Q: How does the starting antibody Fv sit on its target, the lactose/cellobiose-specific PTS IIA subunit from Erysipelotrichaceae?

Target: MDNKIVETSFDIIFNAGEARTECERGLKALEELDYETAENHLKTANEFIVKAHTKHTEILQSYIGEMEGQPFYMIFSHAQDTLMTINSEILIAKHLIKISKALYDKIK

Starting design: VH: EVQLVESGGGLVQPGGSLRLSCATSGYDENINGMHWVRQAPGKGLEWVASIRLYDGEPNYNQRFKGRFTISLDKSKRTAYLQMNSLRAEDTAVYYCASSRSYYFGYWGQGTLVTVSS VL: DIQMTQSPSSLSASVGDRVTITCRASQSVYGYGLYPLHWYQQKPGKAPKVLISYFNYRQSGVPSRFSGSGSGTDFTLTISSLQPEDFATYYCQHNHNYRSTFGQGTKVEIK

This is the structural model for those sequences.
């Protein structure tokens, strides 16, 4: 058993969770029409989600490599789902900020 | 091989100030925060403050509101705890720790702070 | 913040005994499919050491006699056969978003 896969799965979940916290902070700033703060939080969210993707790729490469007898790790599947779900939330939030800014600029 | 070493503890009078340091050696790319935890004589562990390594965002236990400040010098790989307006109840061993994910994986050996007249 | 209540505060046991320590959180600690609840061992005069992370993941080098269990608000550390080196104080911890709470500790002593 390779403890690295389990520990890396914890790191994926941690970094995805940090990204989501920053995304929520960005959306709260958007509620106040504070676009600079919202965009800065989304930039930070993106940096954490990239860290999570990098660790996810590390595990996928170890499965693709000639690793003998690798079992299915439910925690890795969960980490992947967490990462992909939060990545989708961040994508949508980035577009919500841009749309809101464009509408605001046209009204005032 | 990550090691944490606290320094700066000692005897100080009530109302005084002290700055603790926590120097990190070794490397673990997954360390995400630095933390201060104290333990009064014969008592349990009490979380004091944390600092996020990514951007230096601090978090404090409300019990120390306004008296303690955590800070970070990334170039020296050192975290600090500035303690002001010290009281006798602040007498404790102060540990630094670093976190991976959500748990404190590395701990220093502690530095004793004694606050007495 | 979440409060952590450990039980018992101390216990006496003999080598070979099964020991159970409980930790109750003031509210559910479930987040992103993980329980961010961890167990630490502290021997006299020494810094704490993590034994178990995420309620049941045993850290590298920790003997298999240590195990964690639980869900929701109730968590348990079990030592299946107490050894002389296991006499120490044990703490549970919740840590999330760089905010942390420790239980008050459970001292395990030789009978």
């Amino acid at each position: 058993m390779d403890n690295k896969i389990v520990e890396t799965s914890f790191d994926i979940i941690f970094n995805a969770g940090e990204a989501r916290t920053e995304c929520e902070r960005g959306l709260k700033a958007l509620e106040e029409l504070d676009y600079e703060t919202a965009e800065n939080h989304l930039k930070t969210a993106n940096e954490f989600i990239v860290k999570a993707h990098t660790k996810h790729t590390e595990i996928l490469q170890s499965y693709i490599g000639e690793m003998e007898g690798q079992p299915f790790y439910m925690i890795f599947s969960h980490a992947q789902d967490t990462l992909m779900t939060i990545n989708s939330e961040i994508l949508i939030a980035k577009h919500l900020i841009k749309i809101s800014k464009a509408l605001y600029d046209k009204i005032k | 091989e990550v090691q944490l070493v606290e320094s700066g503890g000692g005897l100080v009078q009530p109302g005084g100030s002290l700055r603790l340091s926590c120097a990190t050696s070794g490397y673990d790319e997954n360390i995400n925060g630095m933390h201060w935890v104290r333990q009064a004589p014969g008592k349990g562990l009490e979380w004091v403050a944390s600092i996020r390594l990514y951007d230096g965002e601090p978090n404090y236990n409300q019990r120390f509101k306004g008296r303690f400040t955590i800070s970070l010098d990334k170039s020296k790989r050192t975290a600090y705890l500035q303690m002001n307006s010290l009281r006798a109840e602040d007498t404790a061993v102060y540990y630094c720790a670093s976190s991976r994910s959500y748990y404190f994986g590395y701990w220093g050996q502690g530095t004793l702070v004694t606050v007495s007249s | 913040d979440i409060q952590m209540t450990q039980s018992p505060s101390s216990l006496s046991a003999s080598v070979g005994d099964r020991v159970t320590i409980t930790c109750r959180a003031s509210q559910s600690v479930y987040g992103y499919g993980l329980y961010p609840l961890h167990w630490y061992q502290q021997k006299p005069g020494k810094a704490p050491k993590v034994l178990i992370s995420y309620f049941n993941y045993r850290q590298s080098g920790v003997p298999s006699r240590f195990s964690g269990s639980g869900s929701g608000t109730d968590f348990t550390l079990t030592i299946s056969s107490l050894q002389p080196e296991d006499f120490a104080t044990y703490y549970c911890q919740h840590n999330h978003n760089y905010r942390s709470t420790f239980g008050q500790g459970t001292k395990v002593e030789i009978k």

A: All structures and binding effects here are computed, not measured. Numbering is sequential along each chain; binder residues carry VH or VL, and unlabelled residues are the target's. The Fv lies across helices, covering hydrophobic F10, I13 and F14 and pairing charges with E7, D11, E18, E22 and R25.

Q: VH R100 forms salt bridges with E7 and D11, and VL L34 rests against F10 and I13. What about VH R100->Y with VL L34->K?

A: This variant ranks worse. Both bridges vanish and the lysine keeps only F10, so either swap could be responsible.

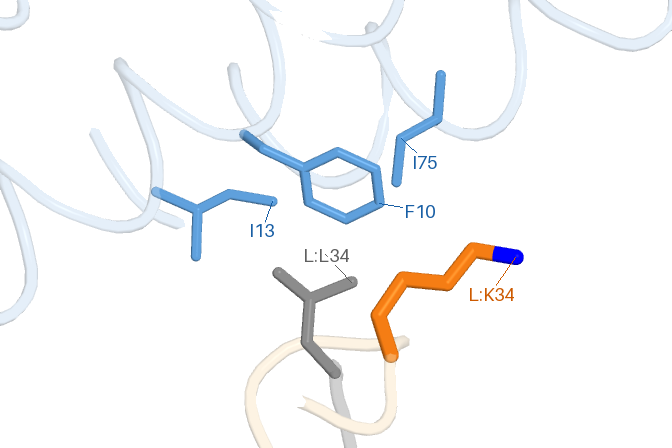
VL L34->K beside F10 and I13, with the old side chain gray, the new orange and target residues blue. These views use one predicted model apiece and draw its polar contacts as dashes; the text goes by what most predictions agree on, which may be fewer bonds.

Q: And VH E57->P with VL Y57->K? The glutamate pairs with R25; the tyrosine contacts V6, E7 and F10.

A: They are predicted to be strongly deleterious. No reliable pose emerges, so contacts cannot say why.

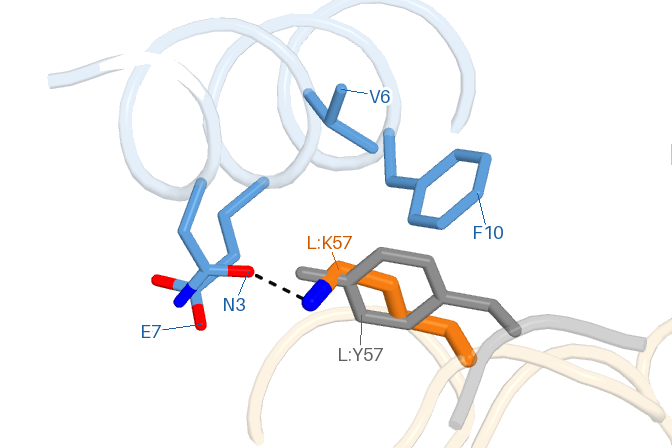
VL Y57->K near N3, V6, E7 and F10.

Q: VH R52 bridges to E18 and E22, while VL N97 grazes T21. What do VH R52->S and VL N97->Y do?

A: Binding becomes far less likely, by the model. The pose is uncertain, though removing the arginine's charge is a plausible cost.

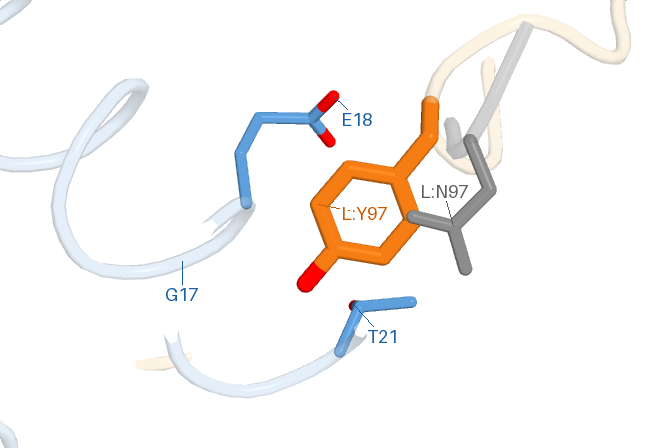
VL N97->Y laid onto the earlier pose, near G17, E18 and T21.

Q: Suppose VL N97->L, beside T21, accompanies VL Y54->G, whose ring lies against F10?

A: The pair is predicted to be neutral and is not kept. Leucine settles against T21, perhaps offsetting the reduced contact with F10.

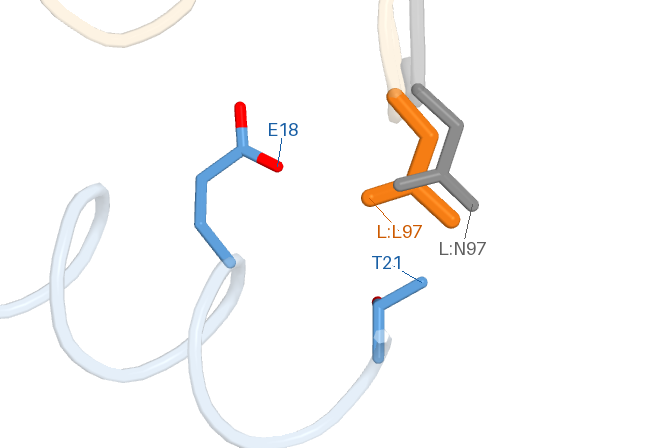
VL N97->L beside E18 and T21.

Q: What about VL Y57->H with VL H96->F? The tyrosine covers V6 and F10 and hydrogen-bonds to E7; VL H96 has no steady target contact.

A: They are predicted to be beneficial, and this variant becomes the current lead. VL H57 hydrogen-bonds to both N3 and E7 while still covering V6 and F10. VH Y103 also gains a bond to E7, and VH S101 trades D11 for F10 and F14. A compact polar ring may suit this mixed surface, but VL F96 could contribute indirectly.

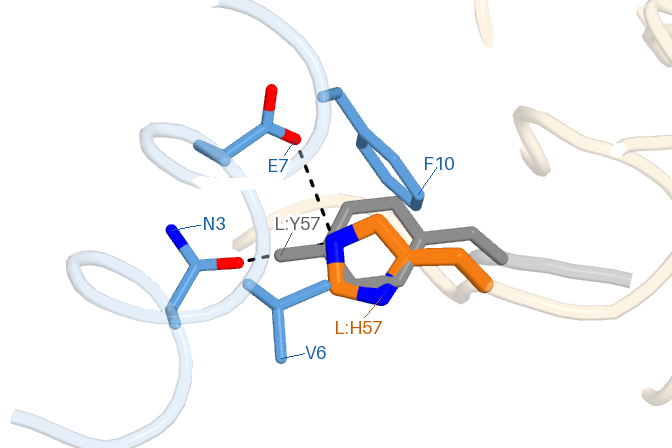
VL Y57->H among N3, V6, E7 and F10.

Q: From there, how do VL Y32->T and VL H57->L fare? The tyrosine lies along I13, G17 and R20, and the histidine bonds to N3 and E7.

A: They rank worse. Threonine keeps I13 and a backbone bond to H78; leucine keeps V6 and F10. The histidine's lost hydrogen bonds may matter.

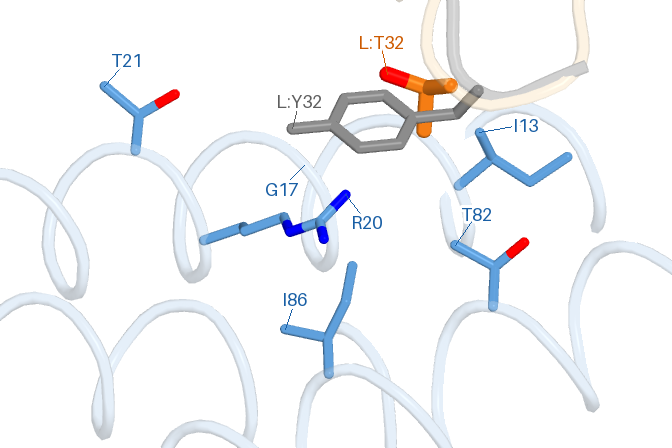
VL Y32->T near I13, G17 and R20.

Q: VH E29 pairs with K55. What if VH E29->P joins the reversal VL H57->Y, beside N3 and E7?

A: That is predicted to be harmful. Proline loses the salt bridge, a plausible cost, and tyrosine bonds to E7 but not N3.

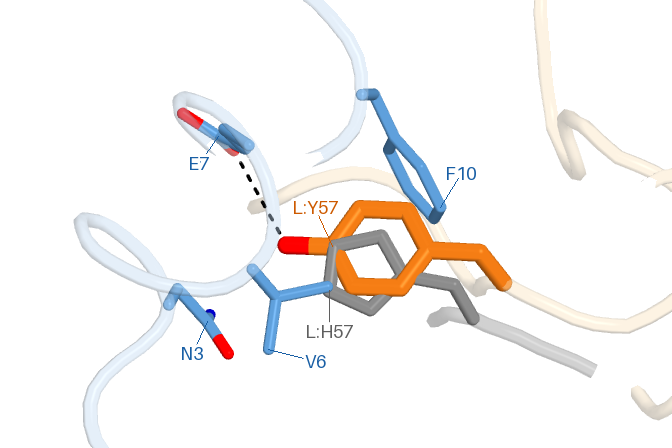
VL H57->Y beside N3, V6, E7 and F10.

Q: And VL H57->Y with VL Y32->N, replacing the ring along I13, G17 and R20?

A: The variant ranks about the same, so the current lead stays. Asparagine touches only G17, and VL Y57 now bonds to N3. A large ring at VL 32 seems dispensable.

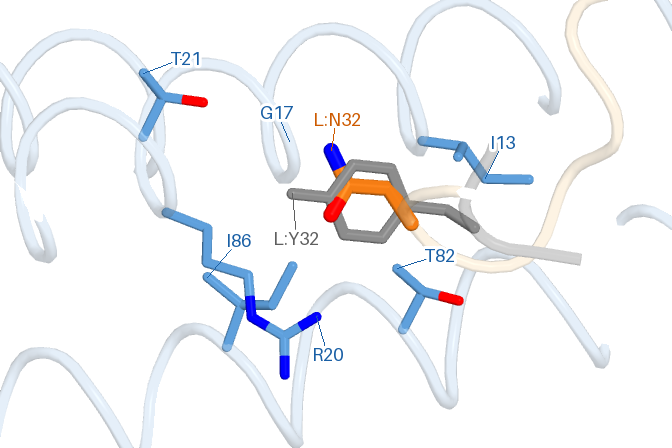
VL Y32->N near I13, G17 and R20.

Q: VH R52 pairs with E18 and E22, and VH Y103 bonds to E7. What follows from VH R52->K and VH Y103->F?

A: This variant is less likely to bind, by the model. Lysine loses both bridges yet stays near positive R25, and phenylalanine loses E7. Arginine's forked tip, tyrosine's hydroxyl or both probably matter.

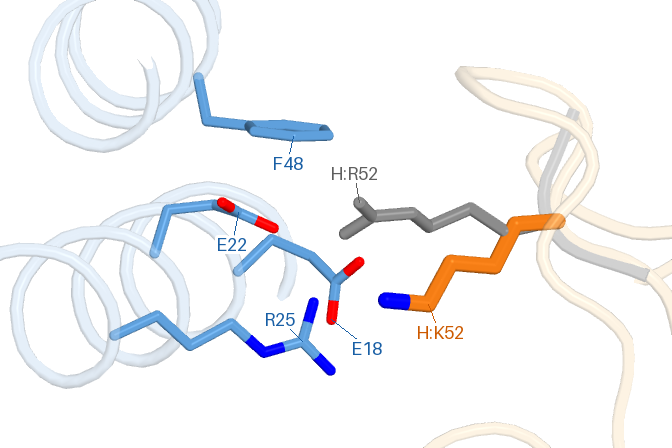
VH R52->K near E18, E22, R25 and F48.

Q: What of VH S101->G with VL S60->H? The first serine sits against F10 and F14; the second brushes N3.

A: They are predicted to be harmless, with no gain, and are dropped. Glycine only skims D11 and F14, and histidine makes no steady contact, suggesting neither serine is essential.

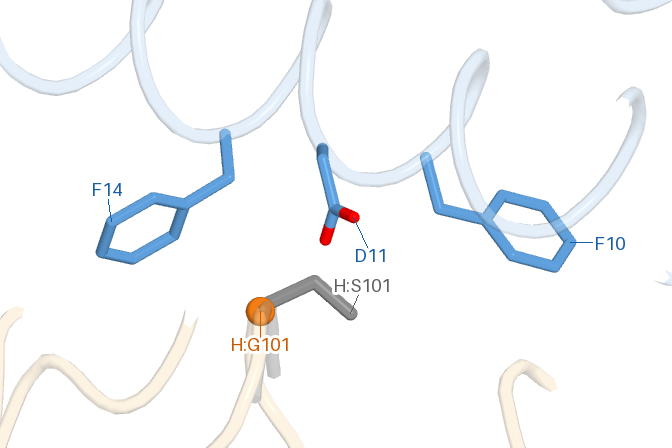
VH S101->G beside F10, D11 and F14.

Q: VH Y54 contacts T44, E47 and F48, hydrogen-bonding to E47. How does VH Y54->I do with VL Y32->D, at the ring along I13, G17 and R20?

A: The variant ranks better and becomes the current lead. Isoleucine nestles against E47, F48 and K51, while aspartate keeps only the backbone bond to H78. E18 gains a bond from VH Y102 but loses those from VH R52 and VL Y98. Isoleucine may suit F48 and the nonpolar stems of its neighbours, though neither swap is tested alone.

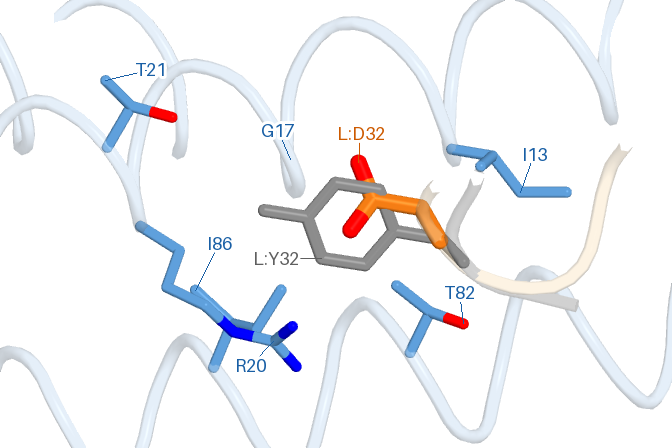
VL Y32->D near I13, G17 and R20.

Q: VH N32 and VH S101 both touch F14, the serine also F10. What about VH N32->I with VH S101->F?

A: They are predicted to be very harmful. Crowding around F14 is conceivable, but there is no dependable pose to confirm it.

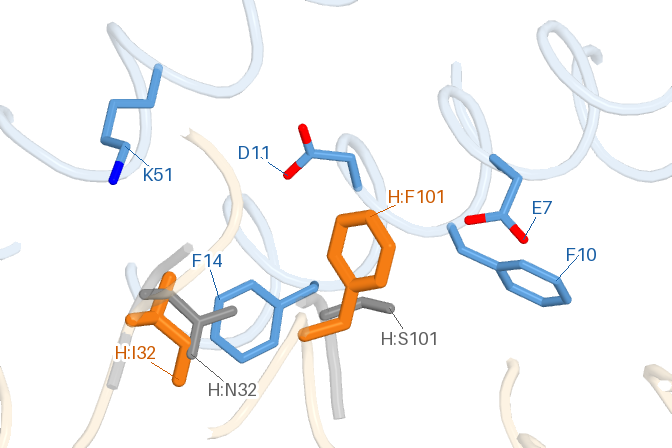
VH S101->F and VH N32->I near F10, D11, F14 and K51.

Q: And VH D55->N with VL Q59->H? The aspartate scarcely reaches T44; the glutamine bonds to E7.

A: Together they rank worse. Asparagine still only grazes T44, while E7 loses hydrogen bonds from both VL 59 and VH Y103, the likelier cause.

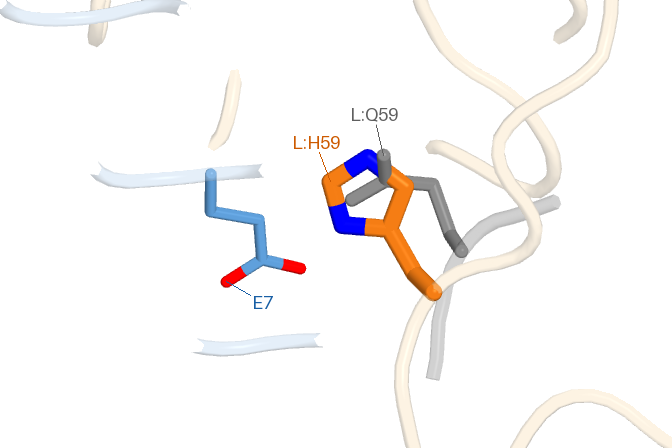
VL Q59->H beside E7.

Q: What happens with VH E29->D, at the K55 salt bridge, and VH S101->E, against F10 and F14?

A: The prediction is strongly deleterious. Aspartate preserves the bridge, but the new glutamate sits by negative D11, which loses its bridge to VH R100. Repulsion probably explains the drop.

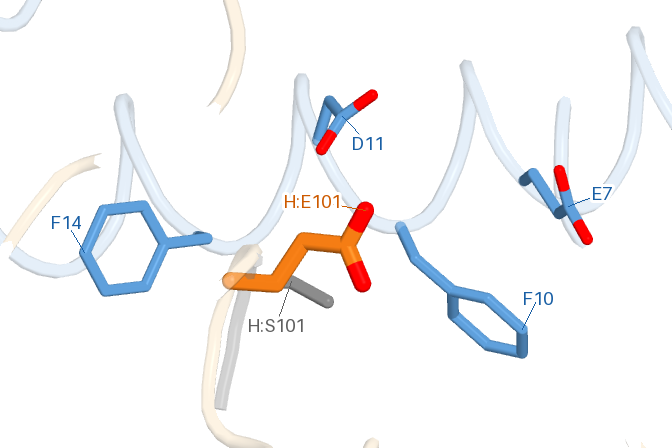
VH S101->E among E7, F10, D11 and F14.

Q: How about VH D55->R, at the fringe by T44, with VL L34->S, which replaces the leucine on F10 and I13?

A: That variant ranks far worse. Arginine gains a hydrogen bond to T44, but serine loses I13 and hardly reaches F10. Uncovering that hydrophobic patch likely outweighs the gain, though arginine may also disturb its loop.

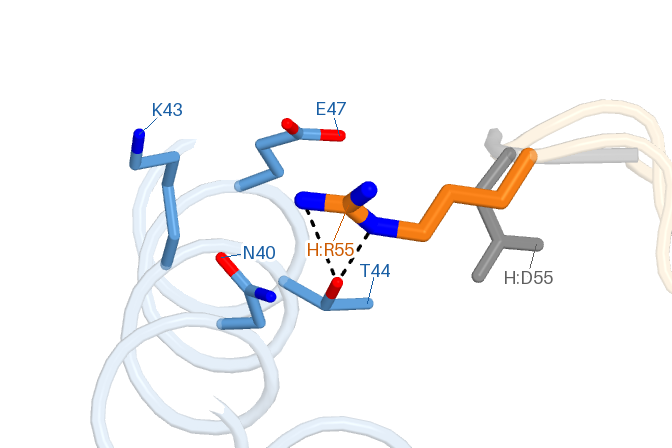
VH D55->R near N40, K43, T44 and E47.

Q: Which design comes out best?

A: The one carrying VH Y54->I, VL Y32->D, VL Y57->H and VL H96->F, which ranks far better than the start and has a confidently predicted interface.

Final design: VH: EVQLVESGGGLVQPGGSLRLSCATSGYDENINGMHWVRQAPGKGLEWVASIRLIDGEPNYNQRFKGRFTISLDKSKRTAYLQMNSLRAEDTAVYYCASSRSYYFGYWGQGTLVTVSS VL: DIQMTQSPSSLSASVGDRVTITCRASQSVYGDGLYPLHWYQQKPGKAPKVLISYFNHRQSGVPSRFSGSGSGTDFTLTISSLQPEDFATYYCQHNFNYRSTFGQGTKVEIK

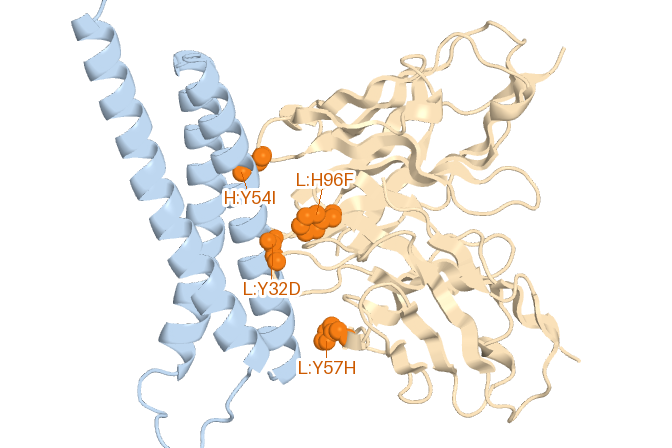
The final complex, target pale blue and binder pale orange, with side chains that differ from the start as orange spheres.

Q: What does this target want from a binder?

A: Because swaps come in pairs, individual preferences are inferences. The predictions favor hydrophobic cover for F10 and I13 from VL L34, aromatic rings over F14 from VH Y102 and VL Y98, and a branched hydrophobe at VH 54 against F48. Around these, they favor arginines at VH 52 and VH 100 facing E22 and D11, acids at VH 29 and VH 57 facing K55 and R25, and hydrogen bonds to E7 from VL H57, VL Q59 and VH Y103. VL 32 can be small and polar, and VH 101 appears best small and uncharged. They disfavor a polar residue at VL 34, bulk or negative charge at VH 101, and even conservative swaps that break the polar network.